Q: What is the target, and where does the binder sit on it?

A: It is a bacterial DUF4440 domain-containing protein. The binder, a 119-residue nanobody, is modelled against a helix near the target's N-terminus and a neighbouring strand.

Q: Here is the target sequence: MDVALARALERVADGLAAMAVGNPGPYAACWADSADVTLFGAWGPIEKGHHAVTRTFEWVGSRFSDGELVPRYEVVDVSGDLAYTVGLEQGTVRTDDGEARPMTIRVTHVYRRIEDDWWLVHRHADFPPADQRRG

And here is the starting nanobody: QVQLVESGGGLVQAGGTLKLSCAASGSISNIILEAWYRQAPGKQRELVASIVAVGSAEYADSVKGRFTISKDNAENTLYLRMNSLKPEDTAVYYCKAFIERNNQIDFYWGQGTQVTVSS

Computed backbone of the complex, before any changes:
Amino acid sequence: MDVALARALERVADGLAAMAVGNPGPYAACWADSADVTLFGAWGPIEKGHHAVTRTFEWVGSRFSDGELVPRYEVVDVSGDLAYTVGLEQGTVRTDDGEARPMTIRVTHVYRRIEDDWWLVHRHADFPPADQRRG
Amino acid sequence: QVQLVESGGGLVQAGGTLKLSCAASGSISNIILEAWYRQAPGKQRELVASIVAVGSAEYADSVKGRFTISKDNAENTLYLRMNSLKPEDTAVYYCKAFIERNNQIDFYWGQGTQVTVSS
């Protein structure tokens, strides 16, 4: 794995940990400052542009009061200046000051290499439905 | 299962030296990134140093020049040599590893080892 990409994945994991306790800043800092970044999040509307995406992270962070979210990757792949990860974010979280509950989010992140660092440019995420059987 | 176990913490006078170890065991296909974090009472856990592949190390500004991260791949052991210790270095120190196993990539944490620096 590319050294810069491995470090970016570490920063994203730390950012998600901070998000889970109501602090969206470290995760938002992992995103490219670009009009072209996009978010299709598990919560909220589809967002385009750094400002809209980070405003949505402030809202998401406000819903978390206590908890833990940890990424697990099925795929980490690189092609030139693009990389993507496919996996889960899992843990036990407290949202909207409710009870602590398990949370699983299915997540694809896309990264772009900009000046030798890797930055998030896209997130697609959802909550898996209760029925996961294939037949 | 992967297990990380820290050792080498203790009580030391300001200006002193400690060397922390983190032994990794279990089913490991590849270790991608290893790091030391610390958490002082009432503070958030912070990155101290990280290492990716041979020779690529990064340090927090607060420890740069005083701490050295290294690893022994033959023994699956991560080290942190801490020189010129200060009372503000007092914390629980945690080992973290980004590990590939069973075609999945996960982060793992050790249980922590206490470092106390007296003035």

How do they meet?

A: All structures and binding outcomes here are computed, not measured. Numbering is sequential along each chain and follows no antibody scheme. The nanobody's CDR1 and CDR2 loops cover the helix around target R7, while its framework Y37 and CDR3 K96 reach target D14. Binder residues 104 to 106, also in CDR3, follow the strand.

Q: What happens with I32K and L33I in the binder's CDR1?

A: Computed binding drops sharply. Originally, I32 rests against target M1, and L33 against target A6, R7 and E10. The variant cannot be placed reliably, so either the added charge or the altered branching could be responsible.

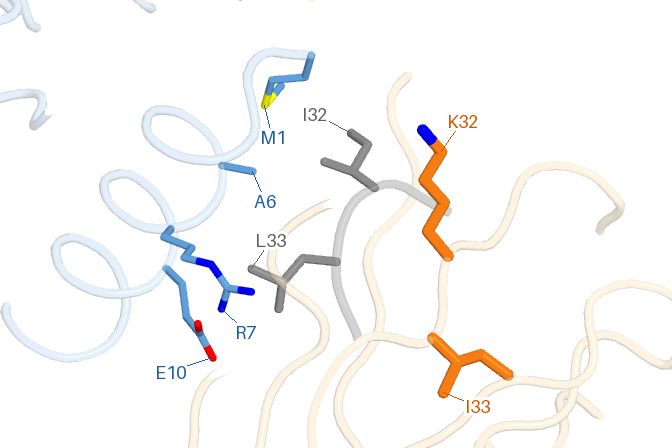
I32K and L33I are overlaid on the earlier pose near target M1, A6, R7 and E10, with old side chains gray, new ones orange and target residues blue. These views use one predicted model apiece and draw its polar contacts as dashes; the text goes by what most predictions agree on, which may be fewer bonds.

Q: What about V52T in CDR2 with F98L in CDR3?

A: This pair is expected to enhance affinity, and both are carried forward. Threonine, similar in size to valine but more polar, keeps contact with target V3 and R7 and gives up A6. Leucine stays against target L9 but no longer reaches Y73. These contacts alone do not explain the gain.

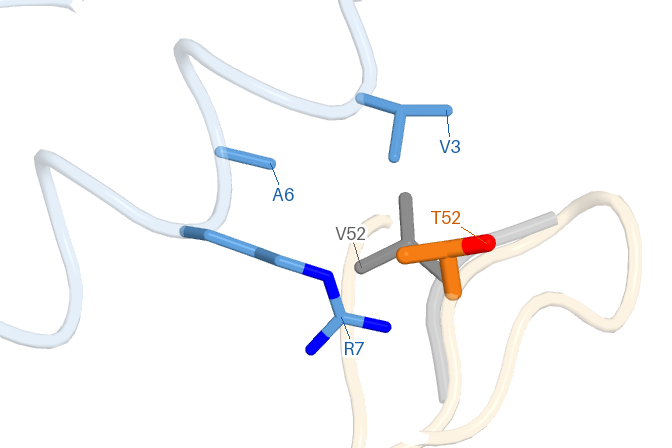
V52T is shown with target V3, A6 and R7.

Q: And A57T with E58I, both in CDR2?

A: The design underperforms the best design so far in silico. Binder position 57 only grazes target R7 either way. Isoleucine at 58 still lies against that arginine but cannot form glutamate's salt bridge, which probably accounts for the decline.

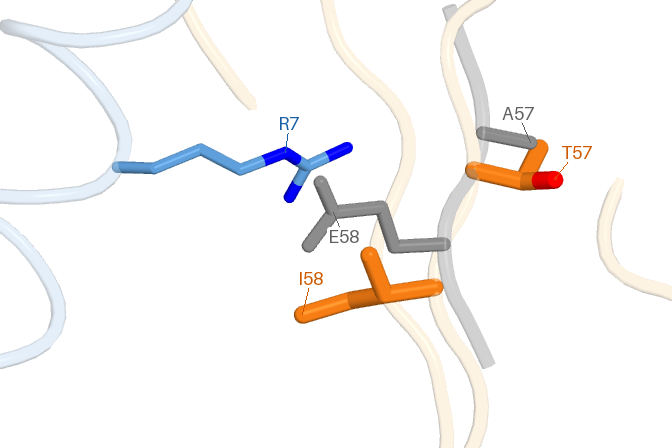
A57T and E58I appear beside target R7.

Q: How do L33Q and the CDR3 substitution I105Y fare?

A: They are expected to reduce affinity greatly. Q33 trades some of leucine's packing for hydrogen bonds to target E10 and the backbone of A6 and R7. Y105 keeps its backbone pairing with target Y73 and also reaches M1. Elsewhere, binder S50 loses its hydrogen bond to target R7, while binder S56 and K96 gain polar contacts. The new bonds may not repay the cost of burying a polar group at 33, though tyrosine's bulk could also matter.

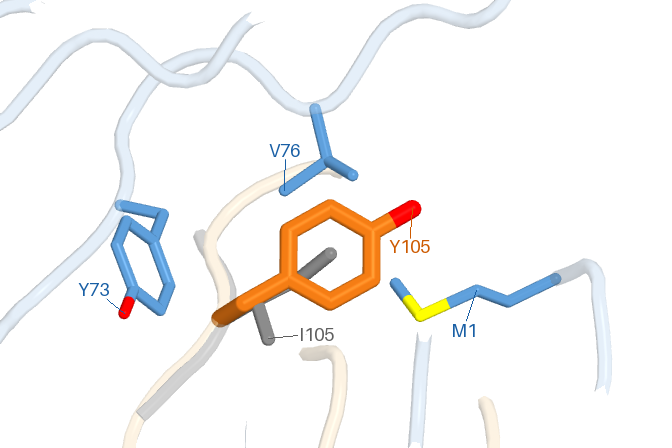
I105Y is drawn with target M1, Y73 and V76.

Q: Suppose E58L is combined with the reversal L98F?

A: Computed binding falls steeply, and no dependable pose emerges. Leucine at 58 removes the charge that pairs with target R7, while phenylalanine restores bulk beside target L9. The starting design accommodates F98, so suspicion falls more on E58L.

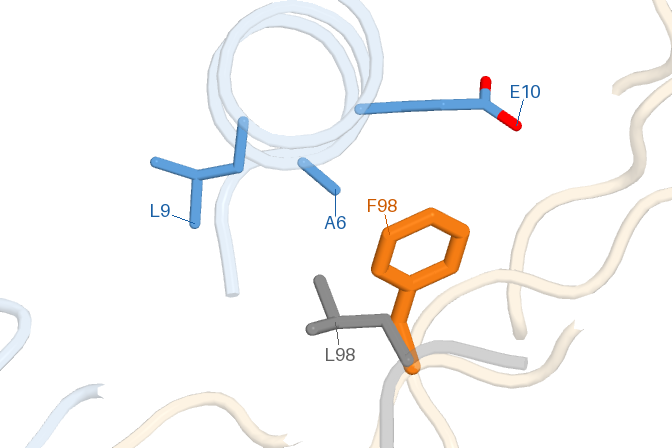
L98F is overlaid on the earlier pose near target A6, L9 and E10.

Q: What do L33K and the CDR2 substitution S56Q do?

A: The design underperforms badly in silico, and its placement is uncertain. Lysine would put a positive charge where leucine nestles against target R7, a plausible source of repulsion. S56 bonds to that arginine through its backbone, which glutamine could in principle still do.

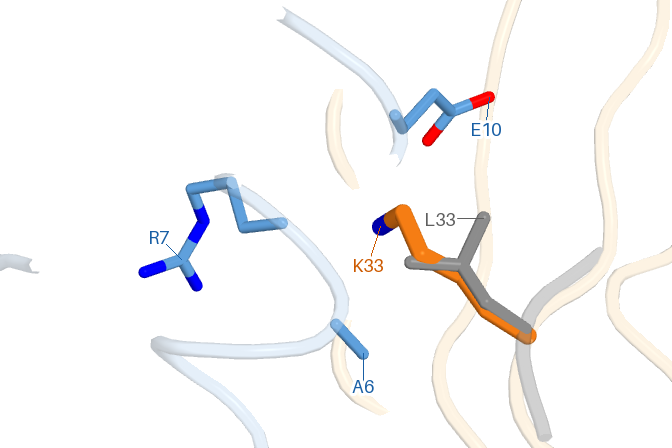
L33K is shown with target A6, R7 and E10.

Q: How about E58L with N103L in CDR3?

A: A large loss of affinity is predicted, with no trustworthy pose to inspect. N103 only brushes target E74, whereas E58 forms the salt bridge to target R7. Both designs containing E58L fare poorly, which points toward that substitution without isolating it.

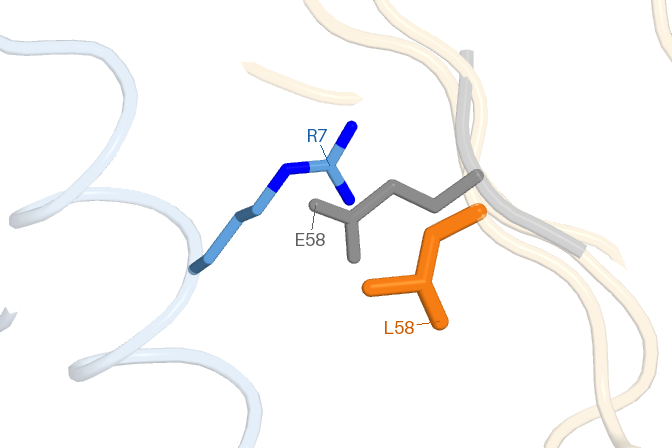
E58L appears next to target R7.

Q: What comes of L98N and D106S, both in CDR3?

A: Computed binding goes down a long way. In the best design so far, L98 makes a hydrophobic contact with target L9, and D106 forms a salt bridge with target R72. Asparagine is polar and serine uncharged, so both interactions may suffer, but the new arrangement is too uncertain to tell.

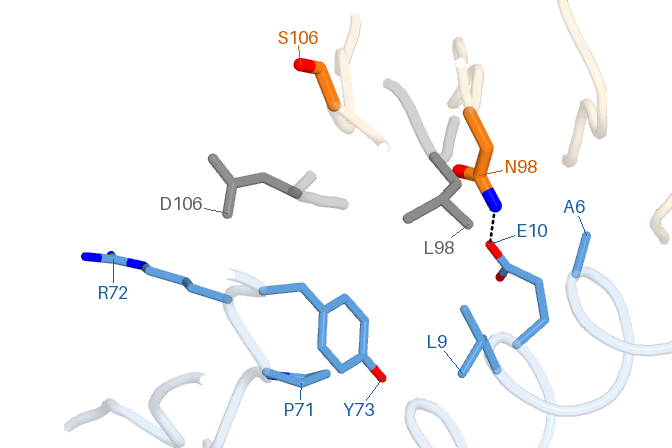
L98N and D106S are drawn with target A6, L9, E10, P71, R72 and Y73.

Q: And E58Q together with I105L?

A: That pair is expected to reduce affinity. Leucine reproduces isoleucine's contacts with target Y73 and V76, including the backbone hydrogen bond to Y73. Glutamine replaces the salt bridge to target R7 with a hydrogen bond, suggesting that the charge at binder position 58 matters beyond its shape.

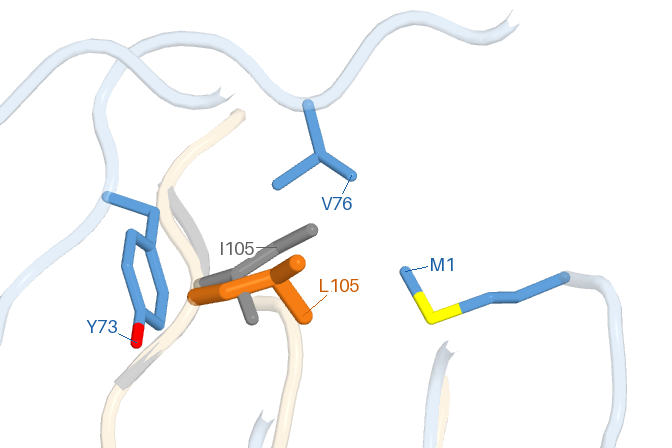
I105L is shown among target M1, Y73 and V76.

Q: Where do L33Y and D106H lead?

A: To much weaker computed binding. Y33 hydrogen bonds to target E10 but retains leucine's packing only at A6. H106 touches target R72 without the salt bridge. Binder Y37 also loses its hold on target D14, and binder S50 its bond to target R7. Gains elsewhere, including a salt bridge from binder K96 to target E10, apparently do not compensate.

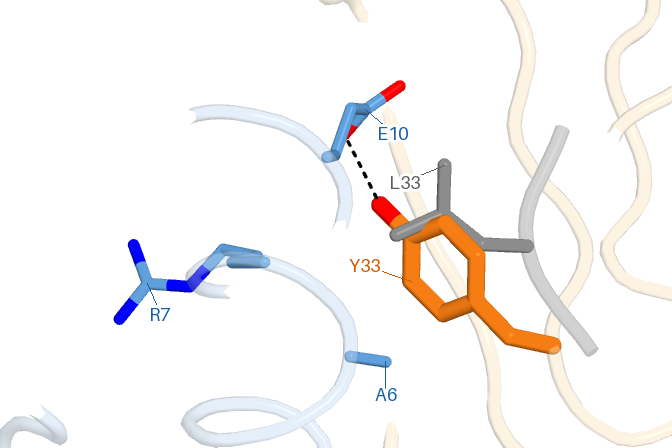
L33Y appears with target A6, R7 and E10.

Q: What about I32E with the CDR2 substitution V54D?

A: Computed binding goes up, making this the best design so far. E32 keeps isoleucine's contact with target M1 and adds a hydrogen bond to its backbone. D54 settles against target V3, which valine hardly reaches. Binder L98, I105 and F107 also gain contacts with target A6, M1 and L9, respectively. Acidic groups may suit the partial positive charge at the start of a helix, though neither substitution can be credited alone.

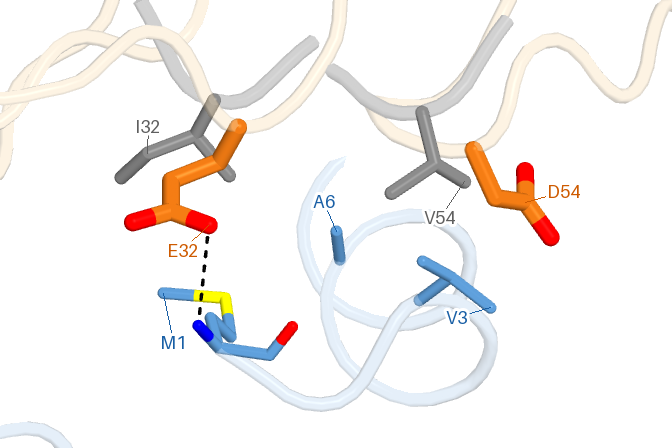
I32E and V54D are shown near target M1, V3 and A6.

Q: How does that design respond to K96Y and L98I in CDR3?

A: Predicted affinity plunges, and the variant has no reliable placement. Tyrosine cannot replace lysine's salt bridge to target D14. Isoleucine branches closer to the backbone than leucine and may fit less well against target M1, A6 and L9.

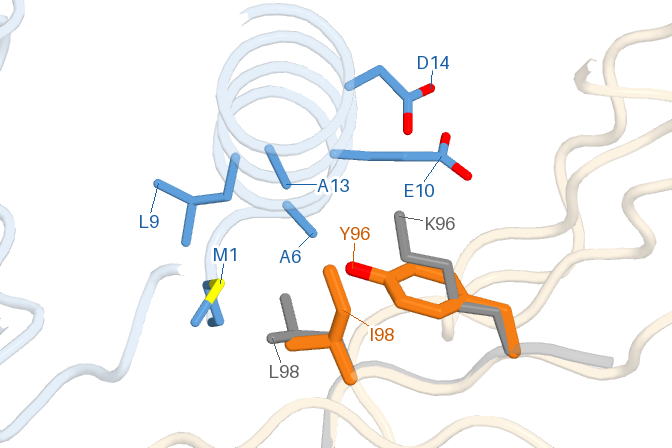
K96Y and L98I are overlaid on the earlier pose with target M1, A6, L9, E10, A13 and D14.

Q: And if the substitutions are L33F and S56R?

A: The design underperforms in silico. F33 touches target A6, R7 and E10 as leucine does, R56 keeps the backbone bond to target R7, and binder K96 gains a salt bridge to target E10. The contacts leave the decline unexplained, although ring bulk or repulsion between the arginines could contribute.

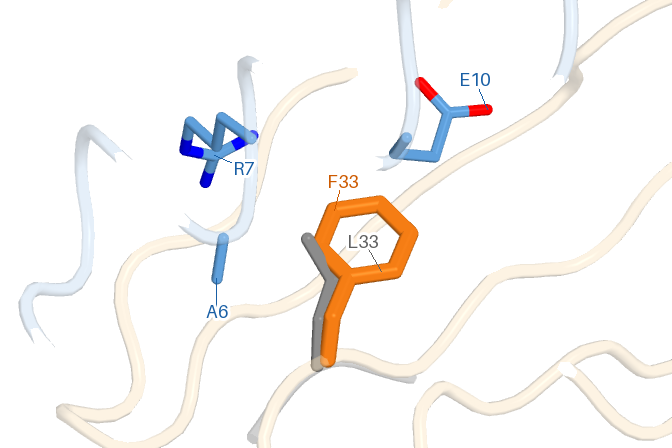
L33F is drawn beside target A6, R7 and E10.

Q: What is the effect of A35S in CDR1 with L98V?

A: They are expected to reduce affinity substantially. Serine hydrogen bonds to target E10, which alanine only skims, but the shorter valine loses leucine's contacts with target M1, A6 and L9. Binder D54 and F107 also lose packing against target V3 and E10, respectively. The lost packing probably outweighs the added bond and a new contact between F107 and target Y73.

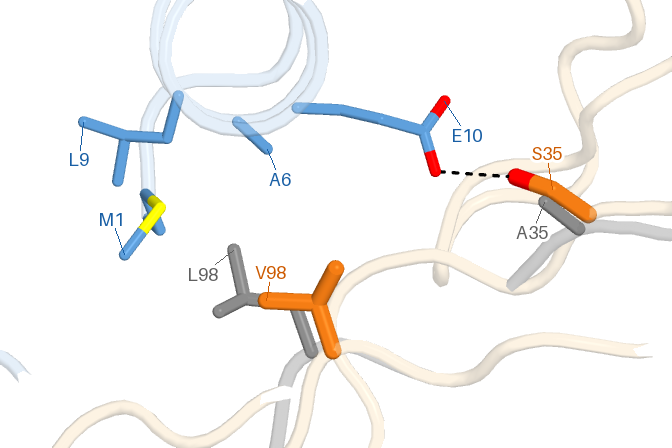
A35S and L98V appear with target M1, A6, L9 and E10.

Q: How do E100W and I105L in CDR3 compare?

A: This design outperforms the best design so far in silico and takes its place. E100 has no stable target contact, whereas tryptophan spreads its large ring over target M1 and V76. L105 keeps the backbone bond and packing with target Y73 but leaves M1 and V76. Tryptophan's coverage of that hydrophobic patch plausibly drives the gain, even though binder E32 loses its hydrogen bond and L98 and F107 shed some packing.

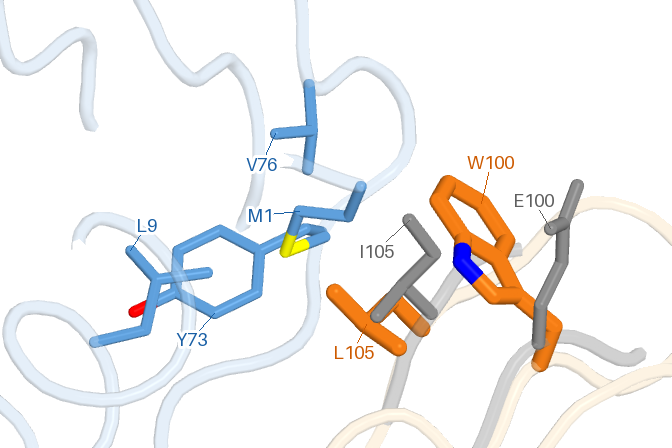
E100W and I105L are shown with target M1, L9, Y73 and V76.

Q: What about A53S in CDR2 with N103G?

A: Computed binding is essentially unchanged, and neither is kept. Serine just grazes target V3, where alanine has no steady contact. Binder position 103 only brushes target Y73 and E74 with either residue, so both positions seem peripheral.

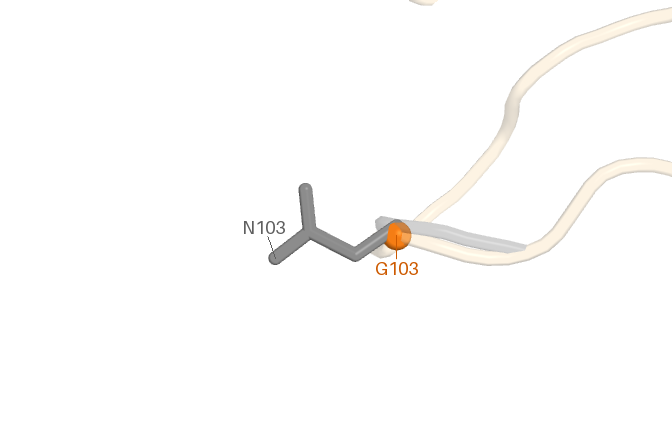
N103G is shown with no target residue close enough to draw.

Q: And N103G with its neighbour Q104H?

A: Predicted affinity stays about level, so the best design so far stands. Histidine preserves glutamine's hydrogen bond and packing with target E74, and its added contact with target R72 brings no evident benefit. Either polar side chain appears to serve.

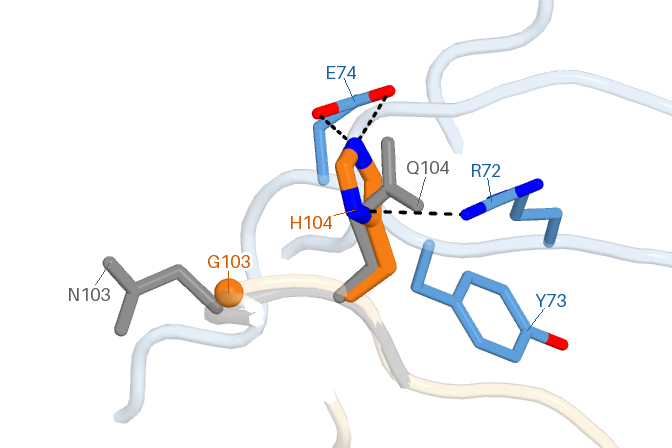
N103G and Q104H appear beside target R72, Y73 and E74.

Q: What happens with D54E and S56P?

A: Computed binding goes down. The longer glutamate largely loses aspartate's contact with target V3, and binder W100 comes away from target M1. Proline retains the backbone bond to target R7, but its rigidity may alter CDR2, so either substitution could contribute.

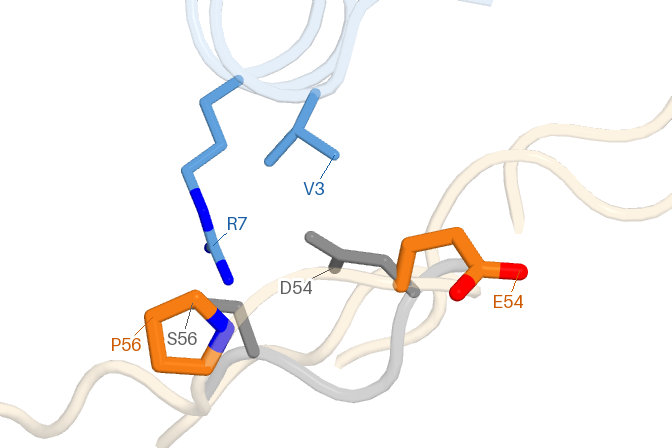
D54E and S56P are drawn with target V3 and R7.

Q: Which design is best overall?

A: The one carrying I32E, V52T, V54D, F98L, E100W and I105L. It far outperforms the starting nanobody in silico, and its interface is predicted with confidence. Its sequence is: QVQLVESGGGLVQAGGTLKLSCAASGSISNIELEAWYRQAPGKQRELVASITADGSAEYADSVKGRFTISKDNAENTLYLRMNSLKPEDTAVYYCKALIWRNNQLDFYWGQGTQVTVSS

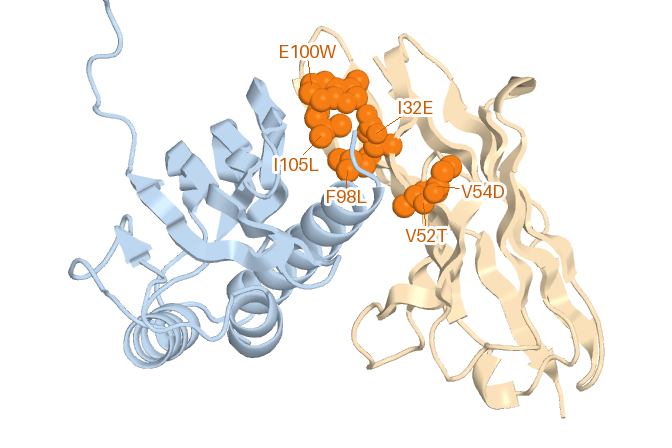
The whole final complex shows the target in pale blue and the binder in pale orange, with side chains that differ from the start as orange spheres.

Q: So what does this target want from a binder?

A: Along the helix, the predictions favor moderately sized hydrophobic side chains surrounded by matching polar groups. Binder L33 covers target A6, R7 and E10, binder L98 meets target L9, and binder F107 spans target E10, A13 and P71. Target R7 takes a salt bridge from binder E58 and hydrogen bonds from S50 and the S56 backbone. Binder K96 pairs with target D14, and binder Y37 bonds to target E10 and D14.

Near the target's N-terminus, the favored binder has acidic residues at 32 and 54, threonine at 52, and a large aromatic at 100 bridging target M1 and V76. Along the strand, it keeps an aliphatic residue at 105 whose backbone pairs with target Y73, a hydrogen-bonding side chain at 104 for target E74, and aspartate at 106 beside target R72, although that salt bridge is absent from the final model.

The predictions disfavor removing the charge at binder 58, 96 or 106, replacing leucine at 33 or 98, and trading packing for extra hydrogen bonds. Every design that replaces S56 also underperforms in silico. Because the substitutions come in pairs, each of these preferences remains an inference.